# Residue replacements in a nanobody designed against a PqqD family protein

The target is a PqqD family protein from Gloeobacterales.

Target sequence: MNPAQANSTHPQARSDVLGEFLADGSAVLFDPLTSVAHELNPTAALVWDWCDGEHSADQIVAAVEECFGTGGQDCRRDVYYFLAYLEGLGLLARAGEQHP

Starting nanobody (VHH), numbered sequentially along the chain: QVQLQESGGGLVQPGGSLRLSCAASGSIFRTADWGWYRQDPGKGRELVALILRDGSTNYAGSVKGRFTISRDNAKNTVYLEMSSLKPEDTAVYYCNADVFVTPSFAIRFWGQGTQVTVSS

In silico complex, binder last:
């Protein structure tokens, strides 16, 4: 097995986070480590759905642009920011970097 | 983490008034759309009032003219002023916030709820 694990270029949701999509495209995520539920609006839920370790951040940008009609650098910046936000909440698998 | 704490509920006579408050943690108050919802036992939550990031407001038809939503950015607090209260306004009232971390992406938070009882 390659010790270089998937990093921030292919975001991956923690496998123990429980997710349910609602009819309007929003999602509820339950983090069993913190016992906190997170409710995401439909655009945020799409980003989460693509955090499967199989898609790059830029592929996620393309998906958001296609589904919601946004484009250009603002969409890319926002997706990258939101991925970092999810990482800060502890909902993504670690990229292998340590921060004090 | 954003945390929401409601207060101001209670028992009131028909025709009376109450002011509900929802205090938010953190400096992200201005990046949120806020709402008040209410819930009867055994039913889903129904929208009562919204105040959006741009300051615009929306109300359920059943409360228009009687309830006013407002916010105080200095106190990180959203209010629901309720007047001309009726027995059918009896419910648990919840505040919520959609906190936009980017222009498109929001996380939704809920308070614990505060009981309002309008009793003749």
């Amino acid at each position: 097995m390659n010790p270089a694990q998937a990093n921030s270029t292919h975001p991956q949701a923690r496998s123990d986070v429980l997710g349910e999509f609602l009819a309007d495209g929003s999602a509820v995520l339950f983090d069993p480590l913190t016992s906190v539920a997170h409710e995401l609006n439909p655009t945020a839920a799409l980003v989460w759905d693509w955090c499967d370790g199989e898609h790059s951040a830029d592929q996620i940008v393309a998906a958001v642009e296609e589904c919601f009609g946004t484009g250009g650098q603002d969409c890319r910046r926002d997706v990258y920011y939101f991925l970092a936000y999810l990482e800060g909440l502890g909902l993504l698998a670690r990229a292998g970097e340590q921060h004090p | 983490q954003v945390q929401l704490q409601e207060s101001g509920g209670g028992l009131v006579q028909p025709g009376g008034s109450l002011r509900l408050s929802c205090a938010a943690s953190g400096s992200i108050f201005r990046t949120a759309d806020w709402g008040w919802y209410r819930q009867d036992p055994g039913k889903g939550r129904e929208l009562v009032a919204l105040i959006l990031r741009d300051g615009s407001t929306n109300y359920a038809g059943s409360v228009k003219g009687r309830f006013t939503i407002s916010r105080d950015n200095a106190k990180n607090t959203v209010y629901l002023e309720m007047s001309s209260l009726k027995p059918e306004d009896t419910a648990v009232y919840y505040c919520n916030a959609d906190v936009f971390v980017t222009p498109s992406f929001a996380i939704r938070f809920w308070g614990q709820g505060t009981q309002v009882t309008v009793s003749s």

All structures and effects on binding described here come from computational prediction, not from laboratory measurement.

## Round 1: Ala106Pro

Swapping in Ala106Pro, in CDR3, is predicted to leave the nanobody a weaker binder than the starting design, which remains the reference (the best design so far, on which each round builds). Neither sequence is placed reliably on the target, so contacts cannot explain the result. Proline removes a backbone NH and restricts the chain, either of which might be costly here.

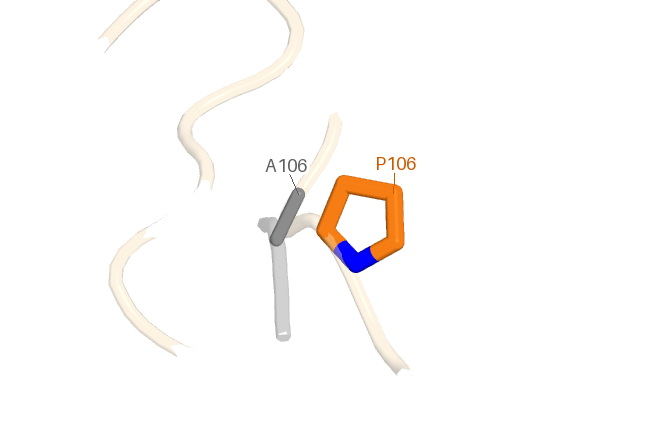
Ala106Pro, with the old binder laid onto the new pose, the old side chain in gray and the new in orange; target residues, blue in the close-ups, are too distant to be drawn here. Throughout, dashed lines are the polar contacts of just the one model drawn; the text counts only contacts that most of the models share.

## Round 2: Val101Gln

With Val101Gln in the binder's CDR3, predicted binding is down against the reference. The binding geometry is uncertain both before and after. A compact hydrophobic side chain may suit this position better than a longer, polar amide, and Val101 stays.

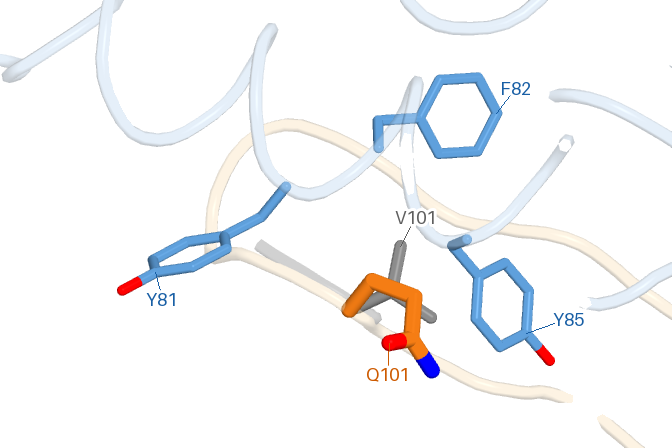
Val101Gln beside target Tyr81, Phe82 and Tyr85.

## Round 3: Thr102Gly

The computed affinity of the Thr102Gly variant comes out behind that of the reference. Glycine strips this CDR3 position of its hydroxyl and methyl groups and loosens the backbone. Without a dependable model of either complex, these effects cannot be told apart.

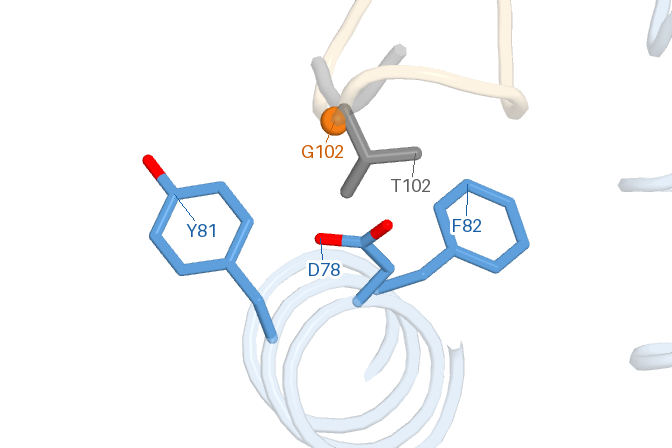
Thr102Gly with target Asp78, Tyr81 and Phe82.

## Round 4: Phe105Ser

The sequence containing Phe105Ser is predicted to bind more loosely than the reference. Neither has a trustworthy placement on the target, but exchanging an aromatic ring for a small polar group plausibly leaves CDR3 with less hydrophobic surface to bury. Phe105 is retained.

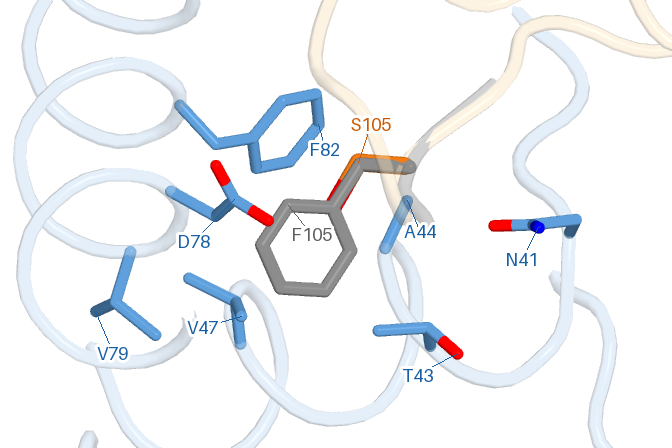
Phe105Ser among target residues including Thr43, Ala44, Val47, Val79 and Phe82.

## Round 5: Ala106Tyr

The prediction flags Ala106Tyr as probably looser in binding than the reference, and it is not kept. A large aromatic ring may be hard to accommodate at this point in CDR3, although the modelled complexes are too uncertain to show it.

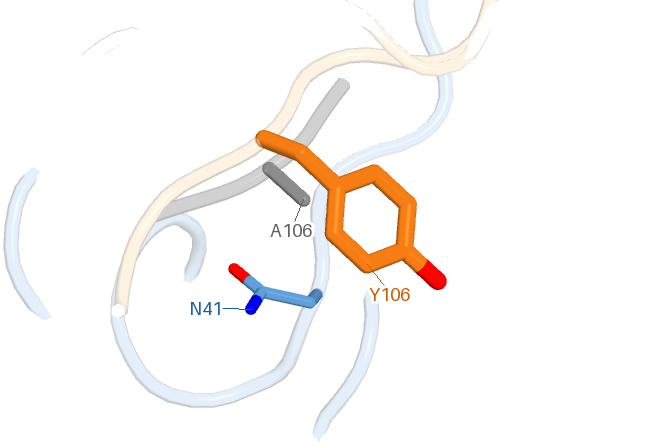
Ala106Tyr next to target Asn41.

## Round 6: Thr102His

For the Thr102His variant, predicted affinity is lower than for the reference. Again there are no reliable contacts to compare. Since both glycine and the bulkier histidine fall short, the size and shape of threonine may matter at this CDR3 position.

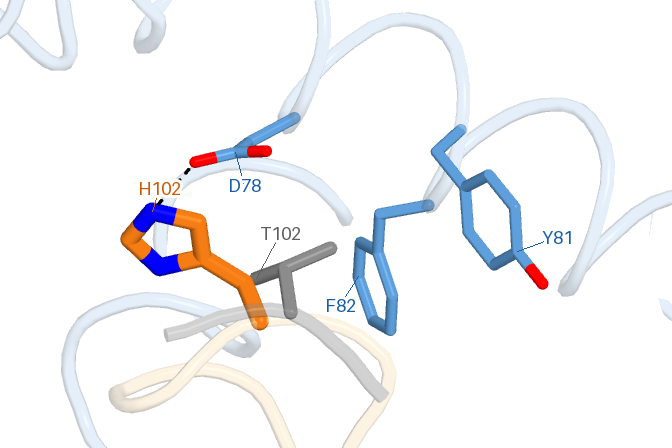
Thr102His with target Asp78, Tyr81 and Phe82.

## Round 7: Ser104Thr and Phe105Leu

Introducing Ser104Thr and Phe105Leu together is expected to make the nanobody a weaker binder, so the starting design is still the reference. One replacement adds a methyl branch to CDR3, and the other trades an aromatic ring for a smaller aliphatic group. The binding mode remains unresolved, and the loss cannot be assigned to either alone.

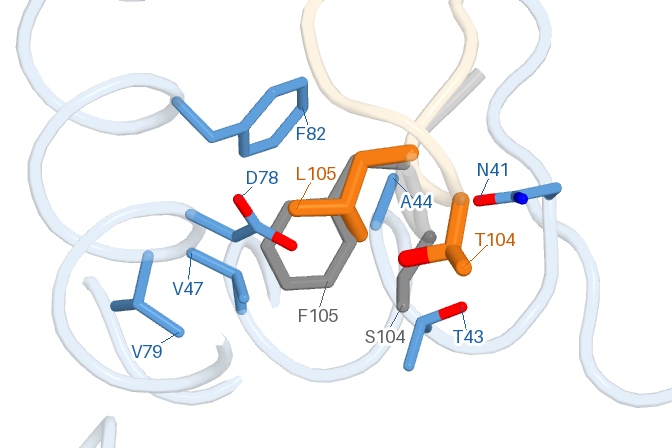
Ser104Thr and Phe105Leu near target residues including Asn41, Thr43, Asp78 and Phe82.

## Round 8: Ser104Leu and Ile107Val

With Ser104Leu and Ile107Val in CDR3, predicted binding is up, and this variant becomes the reference. For the first time, the nanobody takes a well-defined position on the target.

The backbone of binder Leu104 hydrogen-bonds to target Asn41 and Thr43, while the residue rests against Thr70, Cys75 and Asp78. Binder Val107 meets Tyr85 on a target helix. Leucine offers more nonpolar surface than serine and may help seat the loop, but the shorter side chain at 107 could also matter, and this round does not separate them.

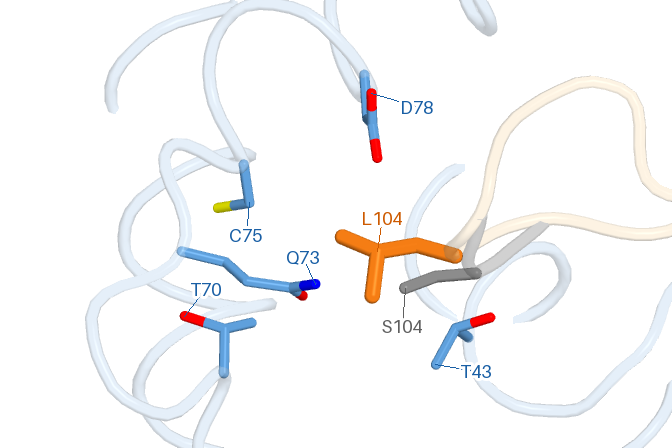
Ser104Leu with target Thr43, Thr70, Gln73, Cys75 and Asp78.

## Round 9: Phe109Val

Set against the new reference, the modelled affinity of the Phe109Val variant comes out behind, and the replacement is dropped. Phe109, in CDR3, only grazes target Tyr85, and valine makes similarly faint contact with target Val36 and Ala37.

Elsewhere, binder Gln1 gains contact with target Leu89, but binder Phe105 and Ala106 lose their packing against target Val64 and Asn41, respectively. The ring at 109 may therefore help position the loop despite touching the target so lightly.

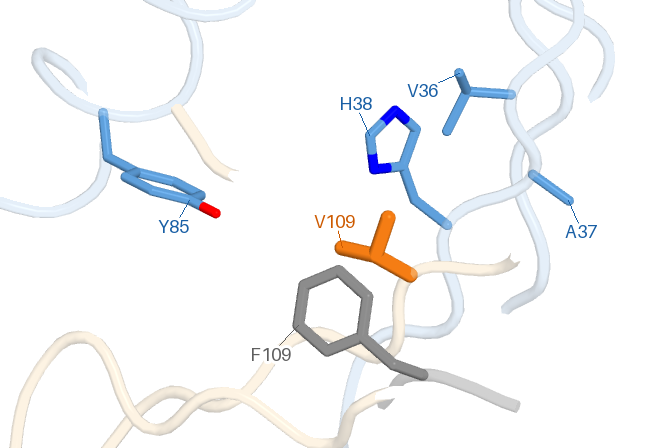
Phe109Val with target Val36, Ala37, His38 and Tyr85.

## Round 10: Thr102Ile

The sequence containing Thr102Ile is predicted to bind far more loosely than the reference. Binder Thr102 lies against Asp78 and Tyr81 of a target helix, whereas with isoleucine the nanobody can no longer be placed with confidence.

Isoleucine keeps threonine's branching but is larger and has no hydroxyl. Together with the glycine and histidine results, this suggests that a small polar side chain best suits the spot beside the acidic Asp78. Threonine stays.

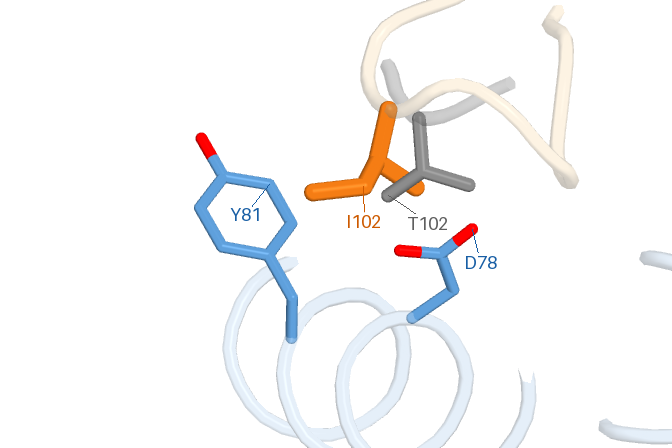
Thr102Ile beside target Asp78 and Tyr81.

## Round 11: Pro103Arg and Ala106Leu

The CDR3 pair Pro103Arg and Ala106Leu is flagged as probably indistinguishable from the reference in predicted binding, and neither is carried forward. Binder Arg103 forms a salt bridge with target Asp78, which proline only brushes. Leu106 keeps alanine's backbone hydrogen bonds and packing with target Asn41.

The nanobody also shifts, bringing its Gln1, Gln3 and Val107 against target Thr34, Val36 and Leu40, respectively, while its Phe105 leaves target Val64. The added contacts yield no net gain, perhaps because desolvating the charges and giving up proline's rigidity offset them.

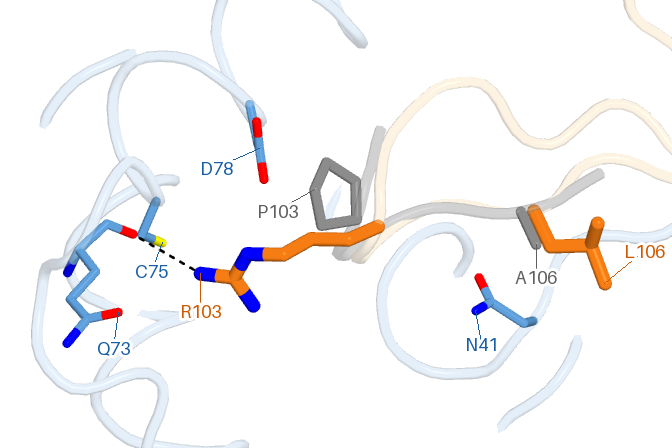
Pro103Arg and Ala106Leu with target Asn41, Gln73, Cys75 and Asp78.

## Round 12: Phe109Tyr

For the Phe109Tyr variant, predicted affinity is far higher, and it becomes the reference. Where phenylalanine scarcely reaches target Tyr85, binder Tyr109 hydrogen-bonds to target His38 and Tyr85 and lies against Val36 and His38.

The only chemical addition is a hydroxyl, which can both donate and accept hydrogen bonds and probably anchors the ring between the target's strand and helix. Other contacts rearrange as well: binder Val107 moves from target Tyr85 to His38 and Leu40, and Ile28 of CDR1 comes to rest on Tyr85.

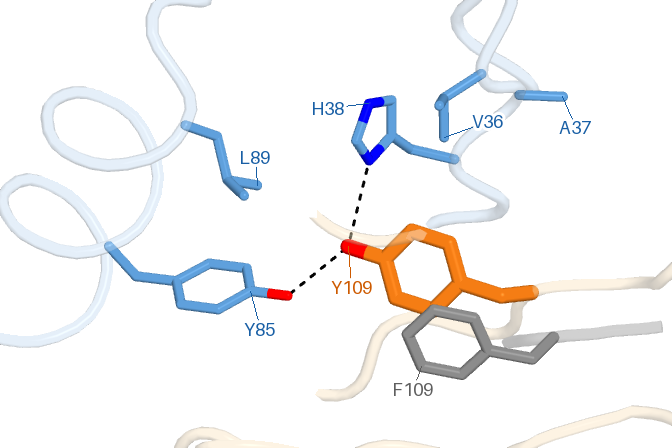
Phe109Tyr with target Val36, Ala37, His38, Tyr85 and Leu89.

## Round 13: Phe105Asn

Swapping in Phe105Asn is predicted to leave the nanobody a much weaker binder. In the reference, Phe105 sits among the target's helical residues Thr43, Ala44, Val47, Val64, Asp78, Val79 and Phe82, a largely hydrophobic pocket. With asparagine, no reliable complex emerges.

A small amide would presumably underfill this pocket and bury polar atoms with few partners. The same reasoning fits the earlier result with serine, and phenylalanine is kept.

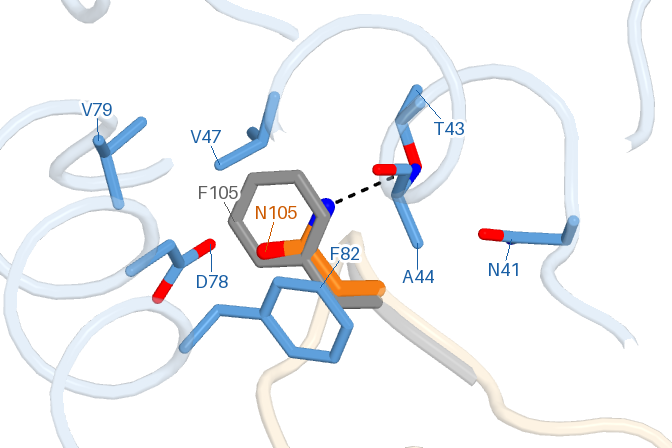
Phe105Asn among target residues including Thr43, Ala44, Val47, Val79 and Phe82.

## Round 14: Val107Lys

With Val107Lys on the binder, computed binding is sharply down against the reference. Val107 nestles against target His38, Leu40 and Phe82. Lysine hydrogen-bonds to His38 and lies along His38 and Tyr85, giving up Leu40 and Phe82.

Binder Arg108 gains a salt bridge to target Asp24, and the Leu104 backbone a hydrogen bond to target Asp78. However, binder Ile28, Val101 and Tyr109 lose their packing with target Tyr85, Phe82 and Val36, respectively. The new polar interactions apparently cannot repay the lost hydrophobic contact, and valine stays.

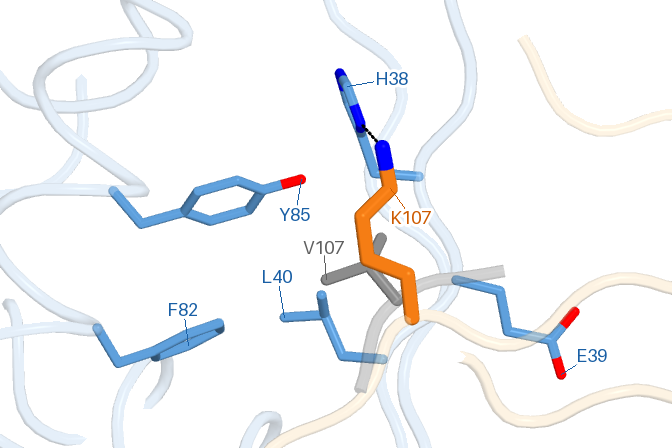
Val107Lys with target His38, Glu39, Leu40, Phe82 and Tyr85.

## Round 15: Ile28Leu and Phe105Lys

The predicted affinity of the variant with Ile28Leu in CDR1 and Phe105Lys in CDR3 comes out far behind, and the pair is discarded. In the reference, Ile28 touches target Tyr85 and Phe105 fills the helical pocket; the variant has no dependable binding geometry. A charge at the pocket position is the likelier cause, given the other replacements of Phe105, though this round alone cannot establish that.

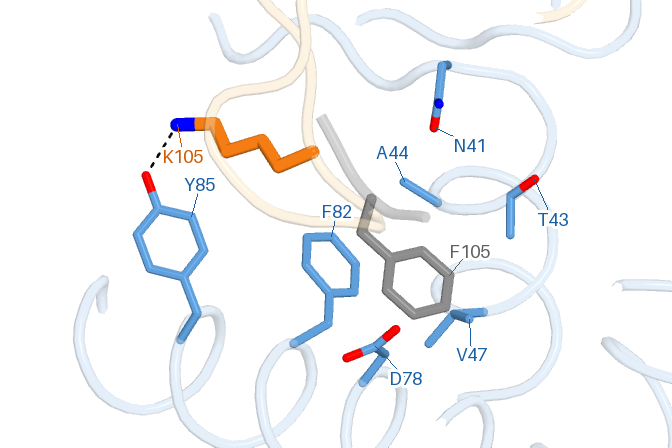
Phe105Lys near target residues including Thr43, Ala44, Val47, Asp78 and Phe82.

## Round 16: Ile28Leu

The sequence containing Ile28Leu alone is predicted to bind about as tightly as the reference, which keeps Ile28. Leucine contacts target Tyr85 as isoleucine does, so either isomer seems adequate at this CDR1 position. The result points to Phe105Lys as the source of the preceding loss.

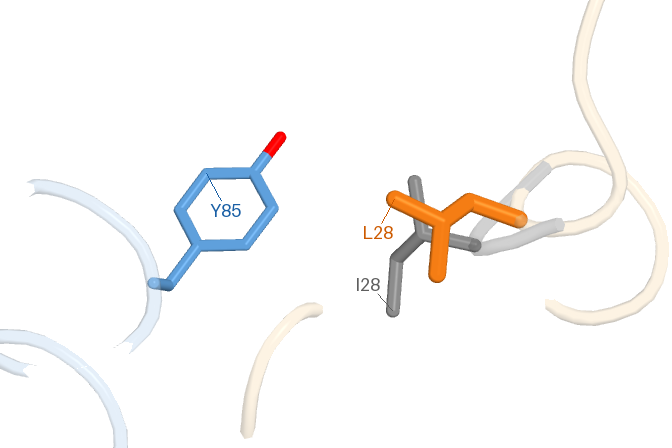
Ile28Leu beside target Tyr85.

## Round 17: Ala106Gly

The prediction marks Ala106Gly as probably indistinguishable from the reference in binding, and it is not adopted. Glycine preserves the backbone hydrogen bonds with target Asn41 but loses alanine's packing there. Binder Leu104 gains packing against target Thr43, while binder Ile28 parts from target Tyr85. Position 106 appears to act in good part through its main chain, which would also fit the poor showing of proline.

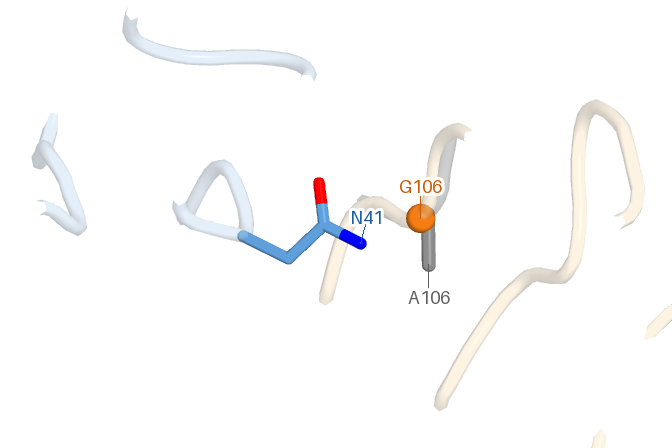
Ala106Gly next to target Asn41.

## Round 18: Leu104Phe

For the Leu104Phe variant, modelled affinity is similar to that of the reference, so leucine stays. Phenylalanine retains the backbone hydrogen bonds to target Asn41 and Thr43 and the packing against Thr70 and Asp78. Contact with target Cys75 is lost, as is that between binder Ile28 and target Tyr85. The site seems to tolerate a larger hydrophobic group without rewarding it.

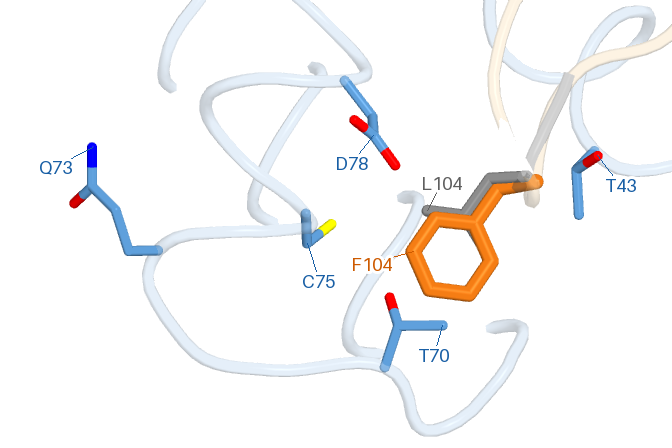
Leu104Phe with target Thr43, Thr70, Gln73, Cys75 and Asp78.

## Round 19: Ala106Val

Swapping in Ala106Val is predicted to make the nanobody a stronger binder, and the variant becomes the reference. Like alanine, valine lies against target Asn41 and hydrogen-bonds to it through the backbone. Binder Leu104 gains packing with target Thr43, and binder Phe105 loses contact with target Val64.

These contacts do not clearly explain the gain, since the Thr43 packing also appears with glycine. Valine's compact, β-branched side chain may favor an extended backbone that pairs well with Asn41, without the bulk of tyrosine.

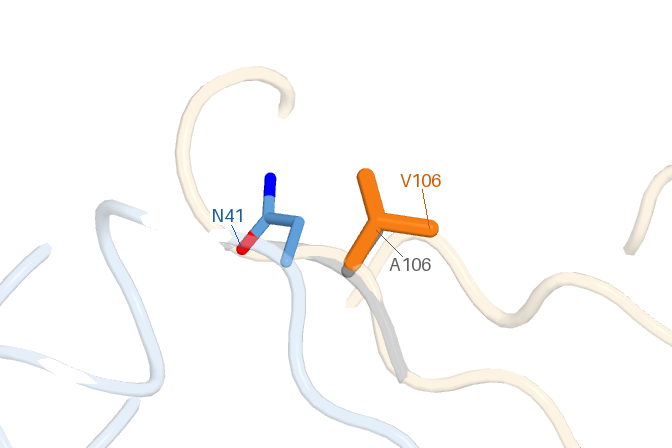
Ala106Val next to target Asn41.

## Final design: Ser104Leu, Ala106Val, Ile107Val and Phe109Tyr

The best design overall combines the replacements from rounds 8, 12 and 19, all in CDR3. It is predicted to bind far better than the starting nanobody, and its interface is modelled with confidence.

Final sequence: QVQLQESGGGLVQPGGSLRLSCAASGSIFRTADWGWYRQDPGKGRELVALILRDGSTNYAGSVKGRFTISRDNAKNTVYLEMSSLKPEDTAVYYCNADVFVTPLFVVRYWGQGTQVTVSS

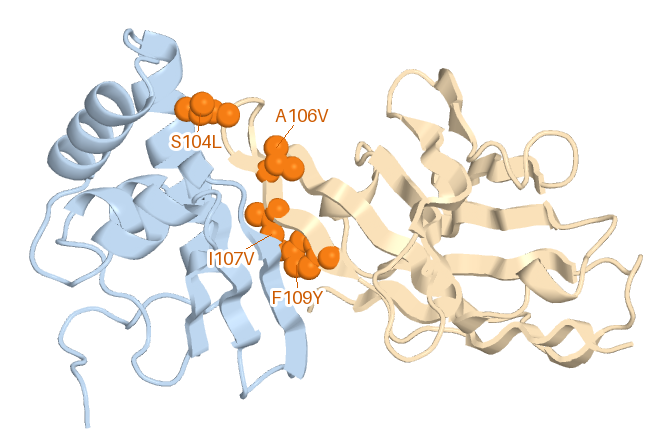
The whole final complex, with the target in pale blue, the binder in pale orange and the side chains that differ from the start as orange spheres.

## What this target wants from a binder

The predictions favor a CDR3 that sets hydrophobic side chains against the target's helices while its backbone pairs with target Glu39 and Asn41, through binder Arg108 and Val106. Phenylalanine is preferred at binder position 105, in the pocket lined by target Ala44, Val47, Val79 and Phe82. Tyrosine is strongly preferred at 109, where it hydrogen-bonds to target His38 and Tyr85.

Around these anchors, the favored binder has compact nonpolar residues at 101 and 107, both touching target Phe82, and threonine at 102, which hydrogen-bonds to target Asp78 in the final model. Leucine and phenylalanine serve about equally at 104, and valine does best of the residues tried at 106. Outside CDR3, framework Trp110 hydrogen-bonds to target Glu39, and either isoleucine or leucine at binder position 28 can meet target Tyr85.

The predictions disfavor polar or charged residues at 101, 105 and 107; glycine, histidine or isoleucine at 102; proline or tyrosine at 106; and valine at 109. Neither variant that gains a salt bridge improves predicted binding, so the favored approach is to preserve the hydrophobic fit and add polar contacts only where they leave it intact.